Mutations in a minibinder against an Oceanospirillaceae restriction endonuclease

The target is a restriction endonuclease from Oceanospirillaceae, or possibly one domain of it: MQFSITGYQVKQKRKLDHWSPILEEWILATERYCRMTEGEDAPYLFTELANVGIVSASIWRCGGIALQEYQAEKGAKHRPKWNGRVDLWLKTTTVEQLLEAKMLTISMDARRELADVISGELDKALNDAKSSRNNFDVDALGALFVVPYLTVNRAQNLLESEESDLHEHIAQYVNQVIDTNNYHAVAWCFPKEMRQYLLDHTDDLAGSDYLYPGVILLIKNEAYR

The starting binder is: VDYELVLAGGPDSPAMTRAEAYDLGKALLDEIEDEDDDDDIDIQVTNELDDDGNSVFVVRLRS

In silico complex, binder last:
Amino acid sequence: MQFSITGYQVKQKRKLDHWSPILEEWILATERYCRMTEGEDAPYLFTELANVGIVSASIWRCGGIALQEYQAEKGAKHRPKWNGRVDLWLKTTTVEQLLEAKMLTISMDARRELADVISGELDKALNDAKSSRNNFDVDALGALFVVPYLTVNRAQNLLESEESDLHEHIAQYVNQVIDTNNYHAVAWCFPKEMRQYLLDHTDDLAGSDYLYPGVILLIKNEAYR
Amino acid sequence: VDYELVLAGGPDSPAMTRAEAYDLGKALLDEIEDEDDDDDIDIQVTNELDDDGNSVFVVRLRS
């Protein structure tokens, strides 16, 4: 029986406490999508813009508000205006934040320095957020969607192995990403339906095809170390 | 990670539902005060497998 691999981690005193319920909703939304498409499809297989949209919806579900592709020139009359467009603007009862995102699709078997790759992409998102904020007195957030993949052949071998199964392999990979430590919040969602699809379609899939078992979202607040 | 403490959902703790674990994680972020500027404290909520292969939710404090 397959189980989803999910969770979040939020560092205190980084003005991200409101992300705890938002990340919960993001996990639930990602699971629902994969459940309703029976593992044939997932949001993180699509564009950066689409995935920012899931985060936006999650903010709305928590009682906040959010707008994608927010333009300072069209802001409220009582707000300072700035030059630029940001991937996501959000407001809750306690905070107002700007967010820029990147996506990183990476092999789970890559021998690259994972910490260096993740830190580099997250820092690019942070730099975009700093530029988008300009003189606006709100927090700027960088976000990174990490989309790990492996071949169907590799995934099938792990499912049949007594020494290492696919669930444990994914859990260990998540821990490796958590251990990179260059972020202030992280969440992950590896829906059971993605692995179940592999099991149900073993004869229909080529060993050289790819499985995308889930997604990891990293968030860093520019204002903190 | 220099320090990790299971606060709920571990072998010596009552079992938790998803909703209970997420509610506890949110409450801990609201309530834990740390006046020591040298400490970085993370609140973690995970979905894991126990030794019997059952899905469980665990809440941890990490530093």

All structures and effects described here are computational predictions, assessed at the binding interface, rather than measurements.

The first design combines the binder mutations Tyr22→Leu, Asp40→Pro and Asp42→Leu, and is predicted to bind far more weakly than the starting baseline. Helix residue 22 trades target Tyr8 and Glu24 for Ser20, and the binder shifts. Loop residue 40 and strand residue 42 still touch the target but lose their salt bridges to its Arg14 and Lys11, suggesting that nonpolar contact is a poor substitute for charge pairing here.

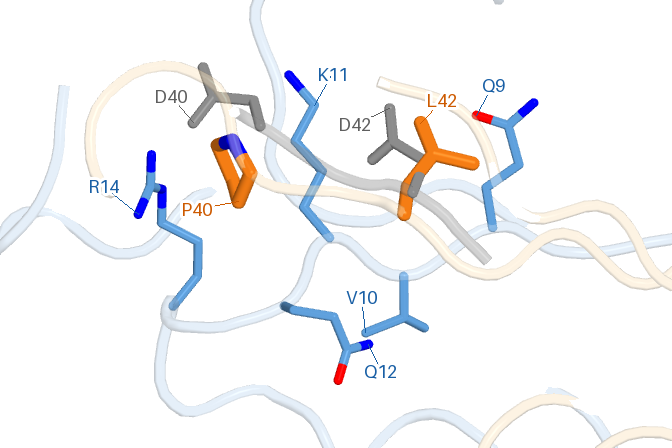
Asp42→Leu and Asp40→Pro beside target Gln9, Lys11 and Arg14, with old side chains gray, new ones orange and target residues blue. Only one of the repeated predictions is pictured each time, with dashes for its possible hydrogen bonds; the text counts only contacts that most of the models share.

With Lys26→His, Leu29→Val and Ile32→Val in the helix, predicted affinity falls sharply. His26 hydrogen-bonds to target Asp17 in a shifted complex, but the shorter valines apparently cannot reach target Val10, Asp17 and Gln12 as their predecessors did.

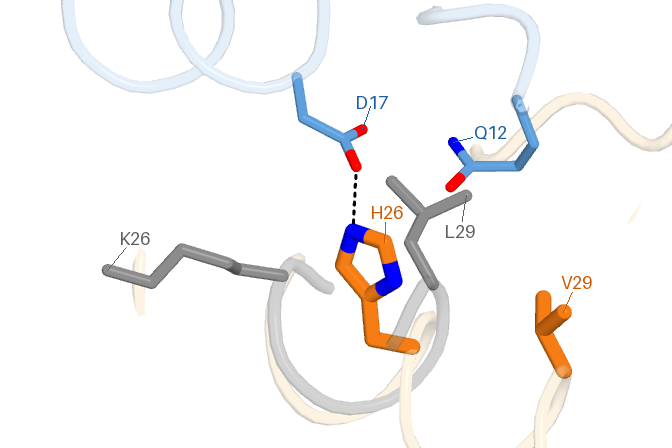
Lys26→His and Leu29→Val near target Gln12 and Asp17, with the old binder overlaid on the new pose.

The set Tyr22→Pro, Ile32→Thr and Asp42→Glu is predicted to be very harmful. Pro22 loses target Glu24 and, lacking an amide hydrogen, may disturb the helix. Thr32 leaves target Gln12, while Glu42 keeps the negative charge but no longer forms a salt bridge with target Lys11.

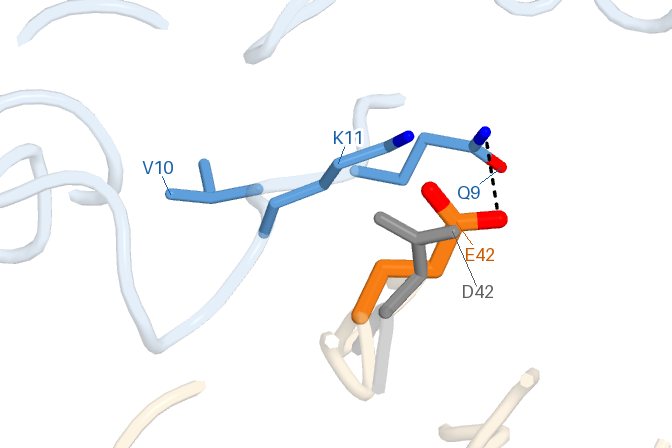
Asp42→Glu beside target Gln9, Val10 and Lys11.

A design with Tyr22→Val, Leu29→Gln and Gln44→Glu is predicted to bind much worse. No reliable complex emerges, so the new contacts are unknown. Plausible costs include removing the ring against target Tyr8, placing a polar group by target Val10 and altering the hydrogen-bond partner of target Gln9.

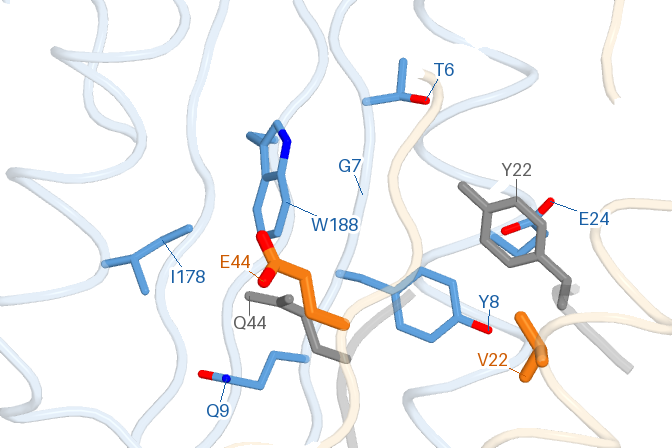
Gln44→Glu and Tyr22→Val with target Tyr8, Gln9, Glu24 and Trp188.

Introducing Asp40→His, Thr46→Leu and Leu49→Trp lowers predicted affinity greatly, and the binder's placement becomes uncertain. His40 removes the acid that paired with target Arg14. The larger strand residues may fit poorly where Thr46 met target Trp188 and Leu49 met target Phe3 and His167.

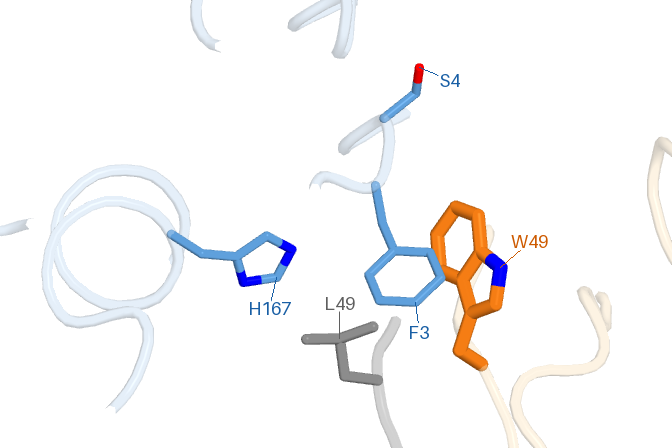
Leu49→Trp near target Phe3, Ser4 and His167.

Together, Glu33→Arg, Asp37→Ser and Thr46→Ser are predicted to be helpful. Positions 33 and 37 previously had no lasting contact. Now Arg33 forms a salt bridge from the helix to target Asp17, and the loop backbone at Ser37 hydrogen-bonds to target Lys13. Ser46 stays against target Trp188, and binder Asn47 gains a hydrogen bond to the backbone of target Ser4. Reversing the charge near an acidic target residue is a likely contributor, though it is not tested alone. All three mutations enter the baseline.

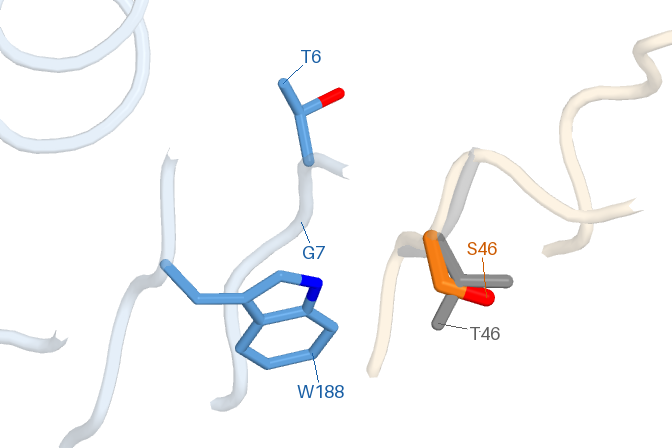
Thr46→Ser beside target Thr6, Gly7 and Trp188.

On this baseline, Leu24→Ala, Ile41→Val and Ser55→Pro are predicted to be harmless, leaving affinity about unchanged. Position 24 has no persistent contact either way. Val41 keeps the backbone pairing with target Gln12 but loses the packing, and Pro55 meets target Phe3 as serine did. Contacts with target Ser4, His167 and Trp188 lapse elsewhere. The mutations are not carried forward.

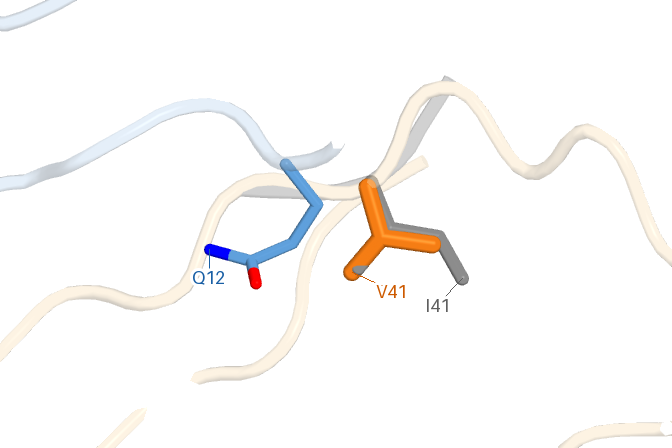
Ile41→Val beside target Gln12.

The design carrying Tyr22→Phe, Asp42→Val and Glu48→Tyr is predicted to bind far worse. Phe22 retains target Tyr8 and adds Val10 and Ser20, but loses Glu24. Val42 still rests against target Gln9 and Lys11 without the hydrogen bond and salt bridge to the latter, and Tyr48 finds no stable partner. The polar groups at 22, 42 or both thus appear to matter.

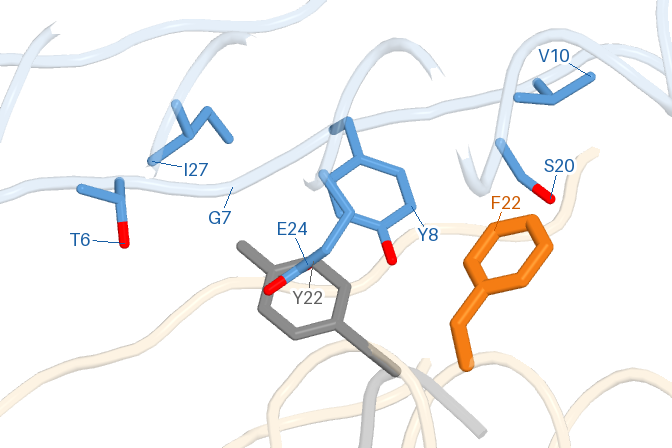
Tyr22→Phe among target Tyr8, Val10, Ser20 and Glu24.

After Arg18→Glu, Glu35→Asp and Ser46→Asn, predicted affinity falls steeply, with no trustworthy arrangement of the chains. Helix residue Arg18 had paired with target Glu31, which would probably repel a glutamate. Effects on the contacts of position 35 with target Lys13 and position 46 with target Trp188 cannot be separated out.

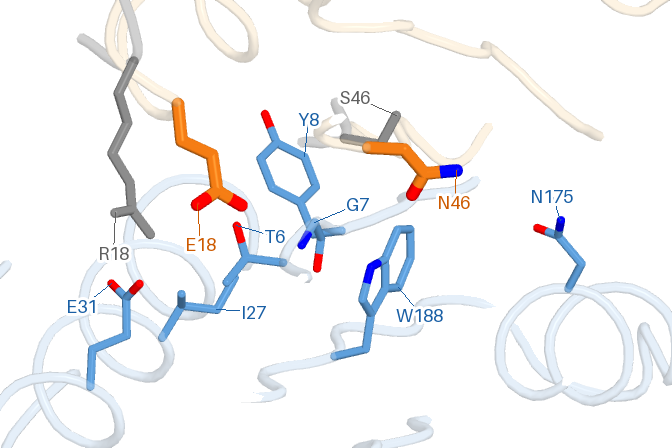
Arg18→Glu and Ser46→Asn, overlaid on the baseline pose, with target Glu31 and Trp188.

Combining Leu29→Met, Val45→Gln and Leu49→Phe is predicted to be strongly harmful. The complex is too uncertain to interpret, but Val45 had both paired its backbone with target Tyr8 and packed against it. A flexible, polar glutamine may suit this strand position less well than a compact, β-branched valine.

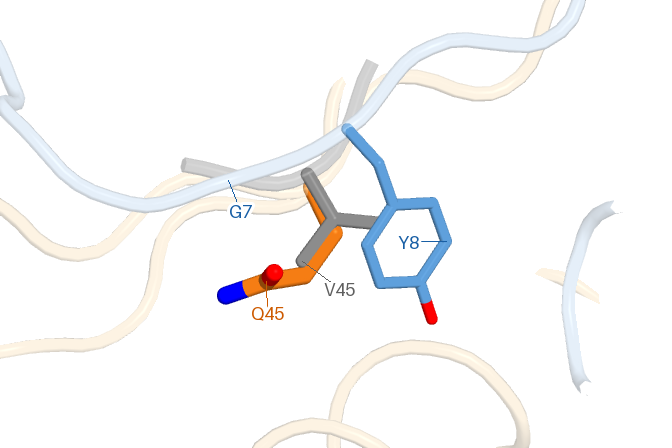
Val45→Gln beside target Gly7 and Tyr8.

With Ile32→Leu, Ile41→Val and Ser55→Pro, the binder is predicted to bind more tightly. The contacts do not explain the gain: Leu32 only grazes target Gln12 and Lys13, Val41 and Pro55 preserve existing contacts with target Gln12 and Phe3, and Ser46 loosens from target Trp188. Val41 and Pro55 were neutral alongside Leu24→Ala, so Leu32 may help, or Ala24 may have masked a benefit. This design becomes the baseline.

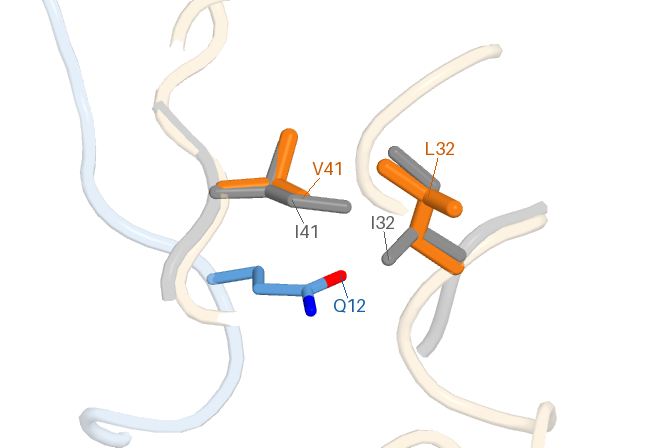
Ile41→Val and Ile32→Leu around target Gln12.

The strand mutations Val45→Leu, Asn47→Thr and Arg62→Tyr give a design predicted to bind much more weakly. Backbone pairing with target Tyr8 and Thr6 survives, but positions 45 and 47 stop packing against them. Hydrogen bonds from 47 to target Ser4 and from 62 to target Gln9 also disappear, suggesting that strand pairing needs support from side chains.

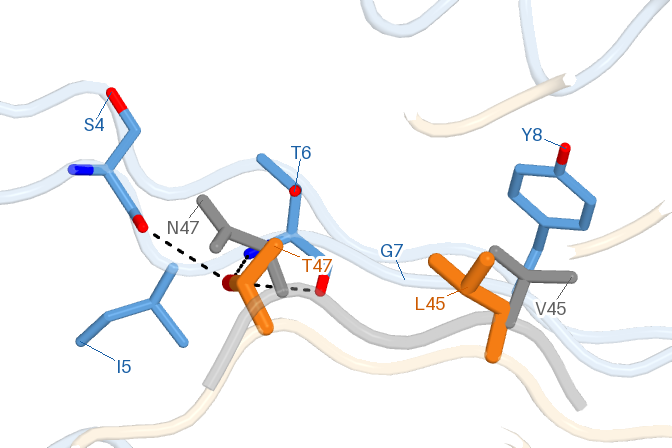
Asn47→Thr and Val45→Leu along target Ser4 to Tyr8.

For Gly25→Leu, Val41→Asp and Ile43→Leu, predicted affinity falls a long way, and no dependable binding mode is found. Gly25 lay close to target Tyr8 and Ser20, perhaps leaving no room for leucine on the helix. The other mutations could unsettle the backbone pairing with target Gln12 and Val10.

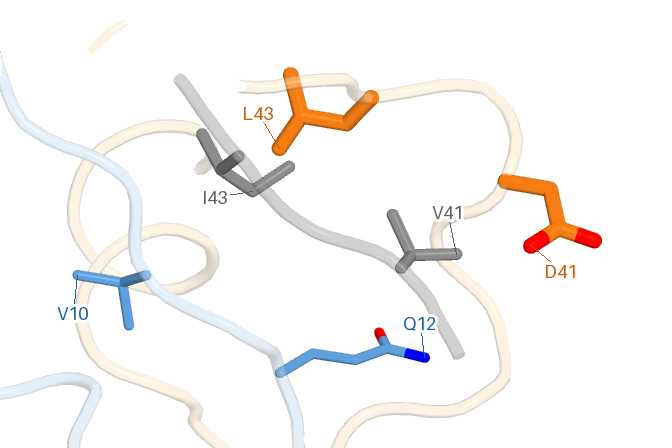
Val41→Asp and Ile43→Leu, overlaid on the baseline pose, with target Val10 and Gln12.

Ser37→Asp, Asp40→Glu and Ser46→Leu are jointly predicted to be very harmful. Asp37 loses the backbone hydrogen bond to target Lys13, although Glu40 keeps the salt bridges to target Lys11 and Arg14 and Leu46 makes fuller contact with target Trp188. Part of the cost may lie in the helix, where Arg18 moves from target Leu28 and Glu31 to Thr6 and Tyr8, and binder Tyr22 loses target Glu24.

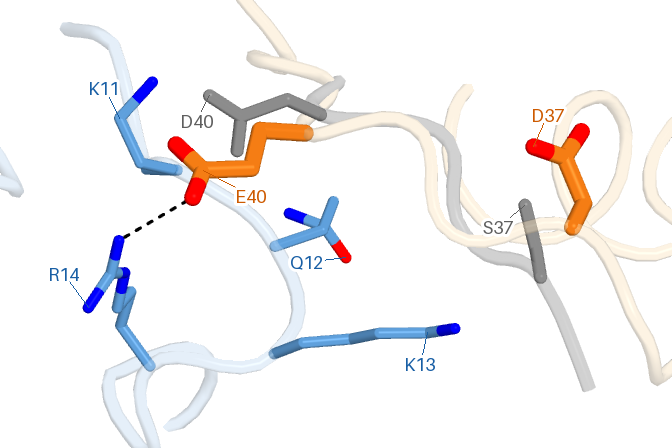
Asp40→Glu and Ser37→Asp near target Lys11, Lys13 and Arg14.

A design with Arg18→Val, Lys26→Ser and Ser37→Glu is predicted to bind far worse and cannot be placed with confidence. Valine cannot reproduce the salt bridge from Arg18 to target Glu31. That seems a likelier cost than losing Lys26, which only brushed target Tyr8 and Ser20, though the loop mutation may also contribute.

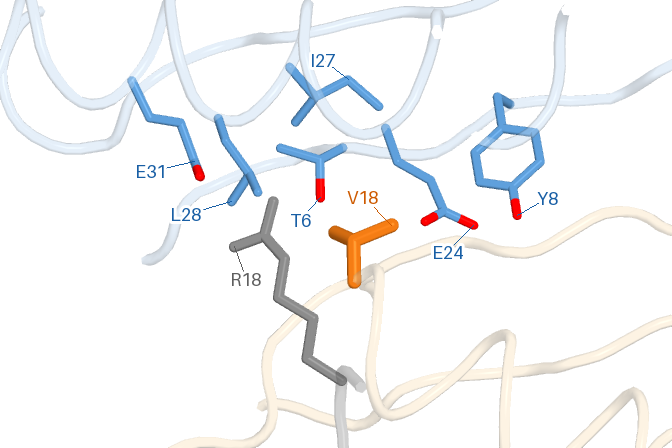
Arg18→Val near target Glu24, Leu28 and Glu31.

With Leu29→Tyr, Arg33→Gln and Glu35→Gln, predicted affinity falls, though less steeply. Tyr29 keeps leucine's packing and adds hydrogen bonds to target Gln12 and Asp17, and Gln35 retains the backbone bond to target Lys13. Gln33 exchanges the salt bridge with target Asp17 for hydrogen bonds to target Gln12 and Lys13. These new bonds may not repay the lost charge pair.

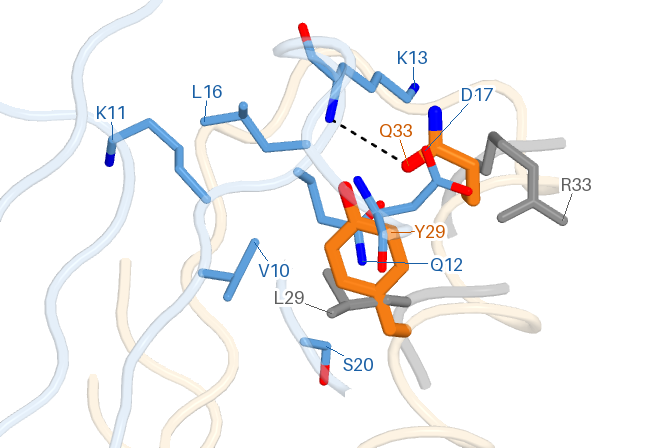
Leu29→Tyr and Arg33→Gln with target Val10, Gln12, Lys13 and Asp17.

The combination Leu29→Lys, Val45→Thr and Pro55→Gln is predicted to be severely harmful, leaving the binding geometry unresolved. Each mutation puts a polar group where a nonpolar side chain met the target, at its Val10, Tyr8 and Phe3 respectively, which probably makes burial less favorable.

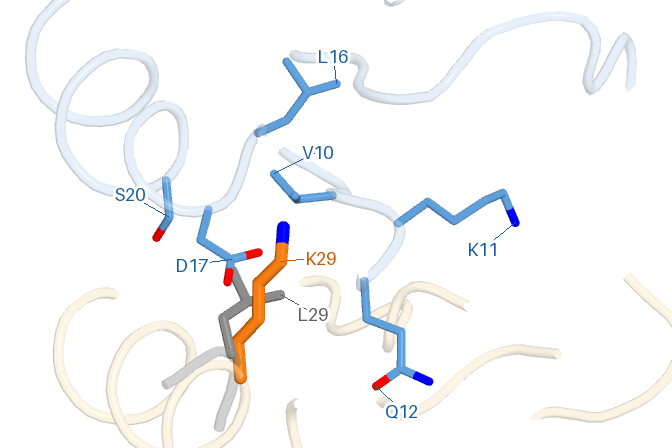
Leu29→Lys, overlaid on the baseline pose, with target Val10, Gln12 and Asp17.

The design bearing Tyr22→His, Asp39→Pro and Leu49→Phe is predicted to bind much more weakly, again without a reliable complex. Histidine may replace tyrosine poorly against target Tyr8 and Glu24, proline may disrupt the loop's backbone bond to target Gln12, and phenylalanine may crowd target Phe3 and His167.

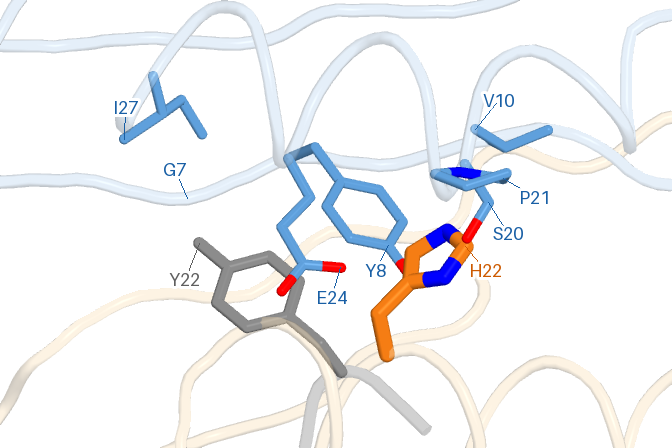
Tyr22→His, overlaid on the baseline pose, with target Tyr8, Ser20 and Glu24.

The best design overall carries Ile32→Leu, Glu33→Arg, Asp37→Ser, Ile41→Val, Thr46→Ser and Ser55→Pro. It is predicted to bind far better than the start, with a confidently modelled interface. Its sequence is: VDYELVLAGGPDSPAMTRAEAYDLGKALLDELRDEDSDDDVDIQVSNELDDDGNPVFVVRLRS

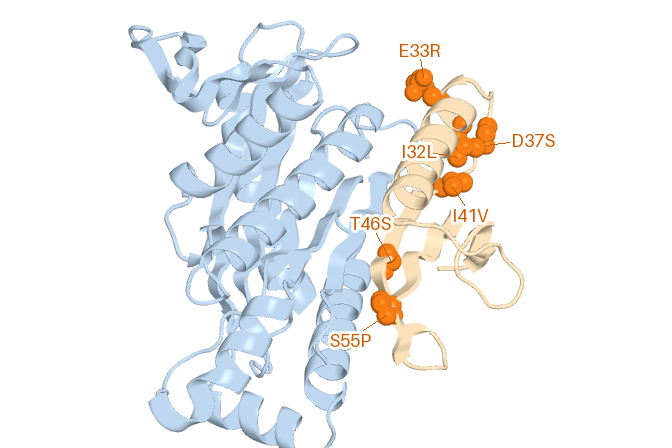
The whole complex, with the target pale blue, the binder pale orange and side chains that differ from the start as orange spheres.

The predictions favor a binder that pairs its backbone with target Thr6, Tyr8, Val10 and Gln12, here through Asn47, Val45, Ile43 and Val41. Around this pairing they favor a compact nonpolar residue at 45, leucine at 49 against target Phe3 and His167, and hydrogen-bonding side chains at 44 and 62 for target Gln9. Aspartates at 40 and 42 complement target Lys11 and Arg14, while serines at 37 and 46 and proline at 55 are accommodated.

On the binder's helix, the favored residues are Arg18 and Arg33 opposite target Glu31 and Asp17, Tyr22 against target Tyr8 and Glu24, and Leu29 against target Val10. The predictions argue against removing these salt bridges, replacing Tyr22, adding bulk at 25 or 49, and placing polar residues at 29 or 45. Because the mutations come in groups, each of these single-position preferences remains an inference.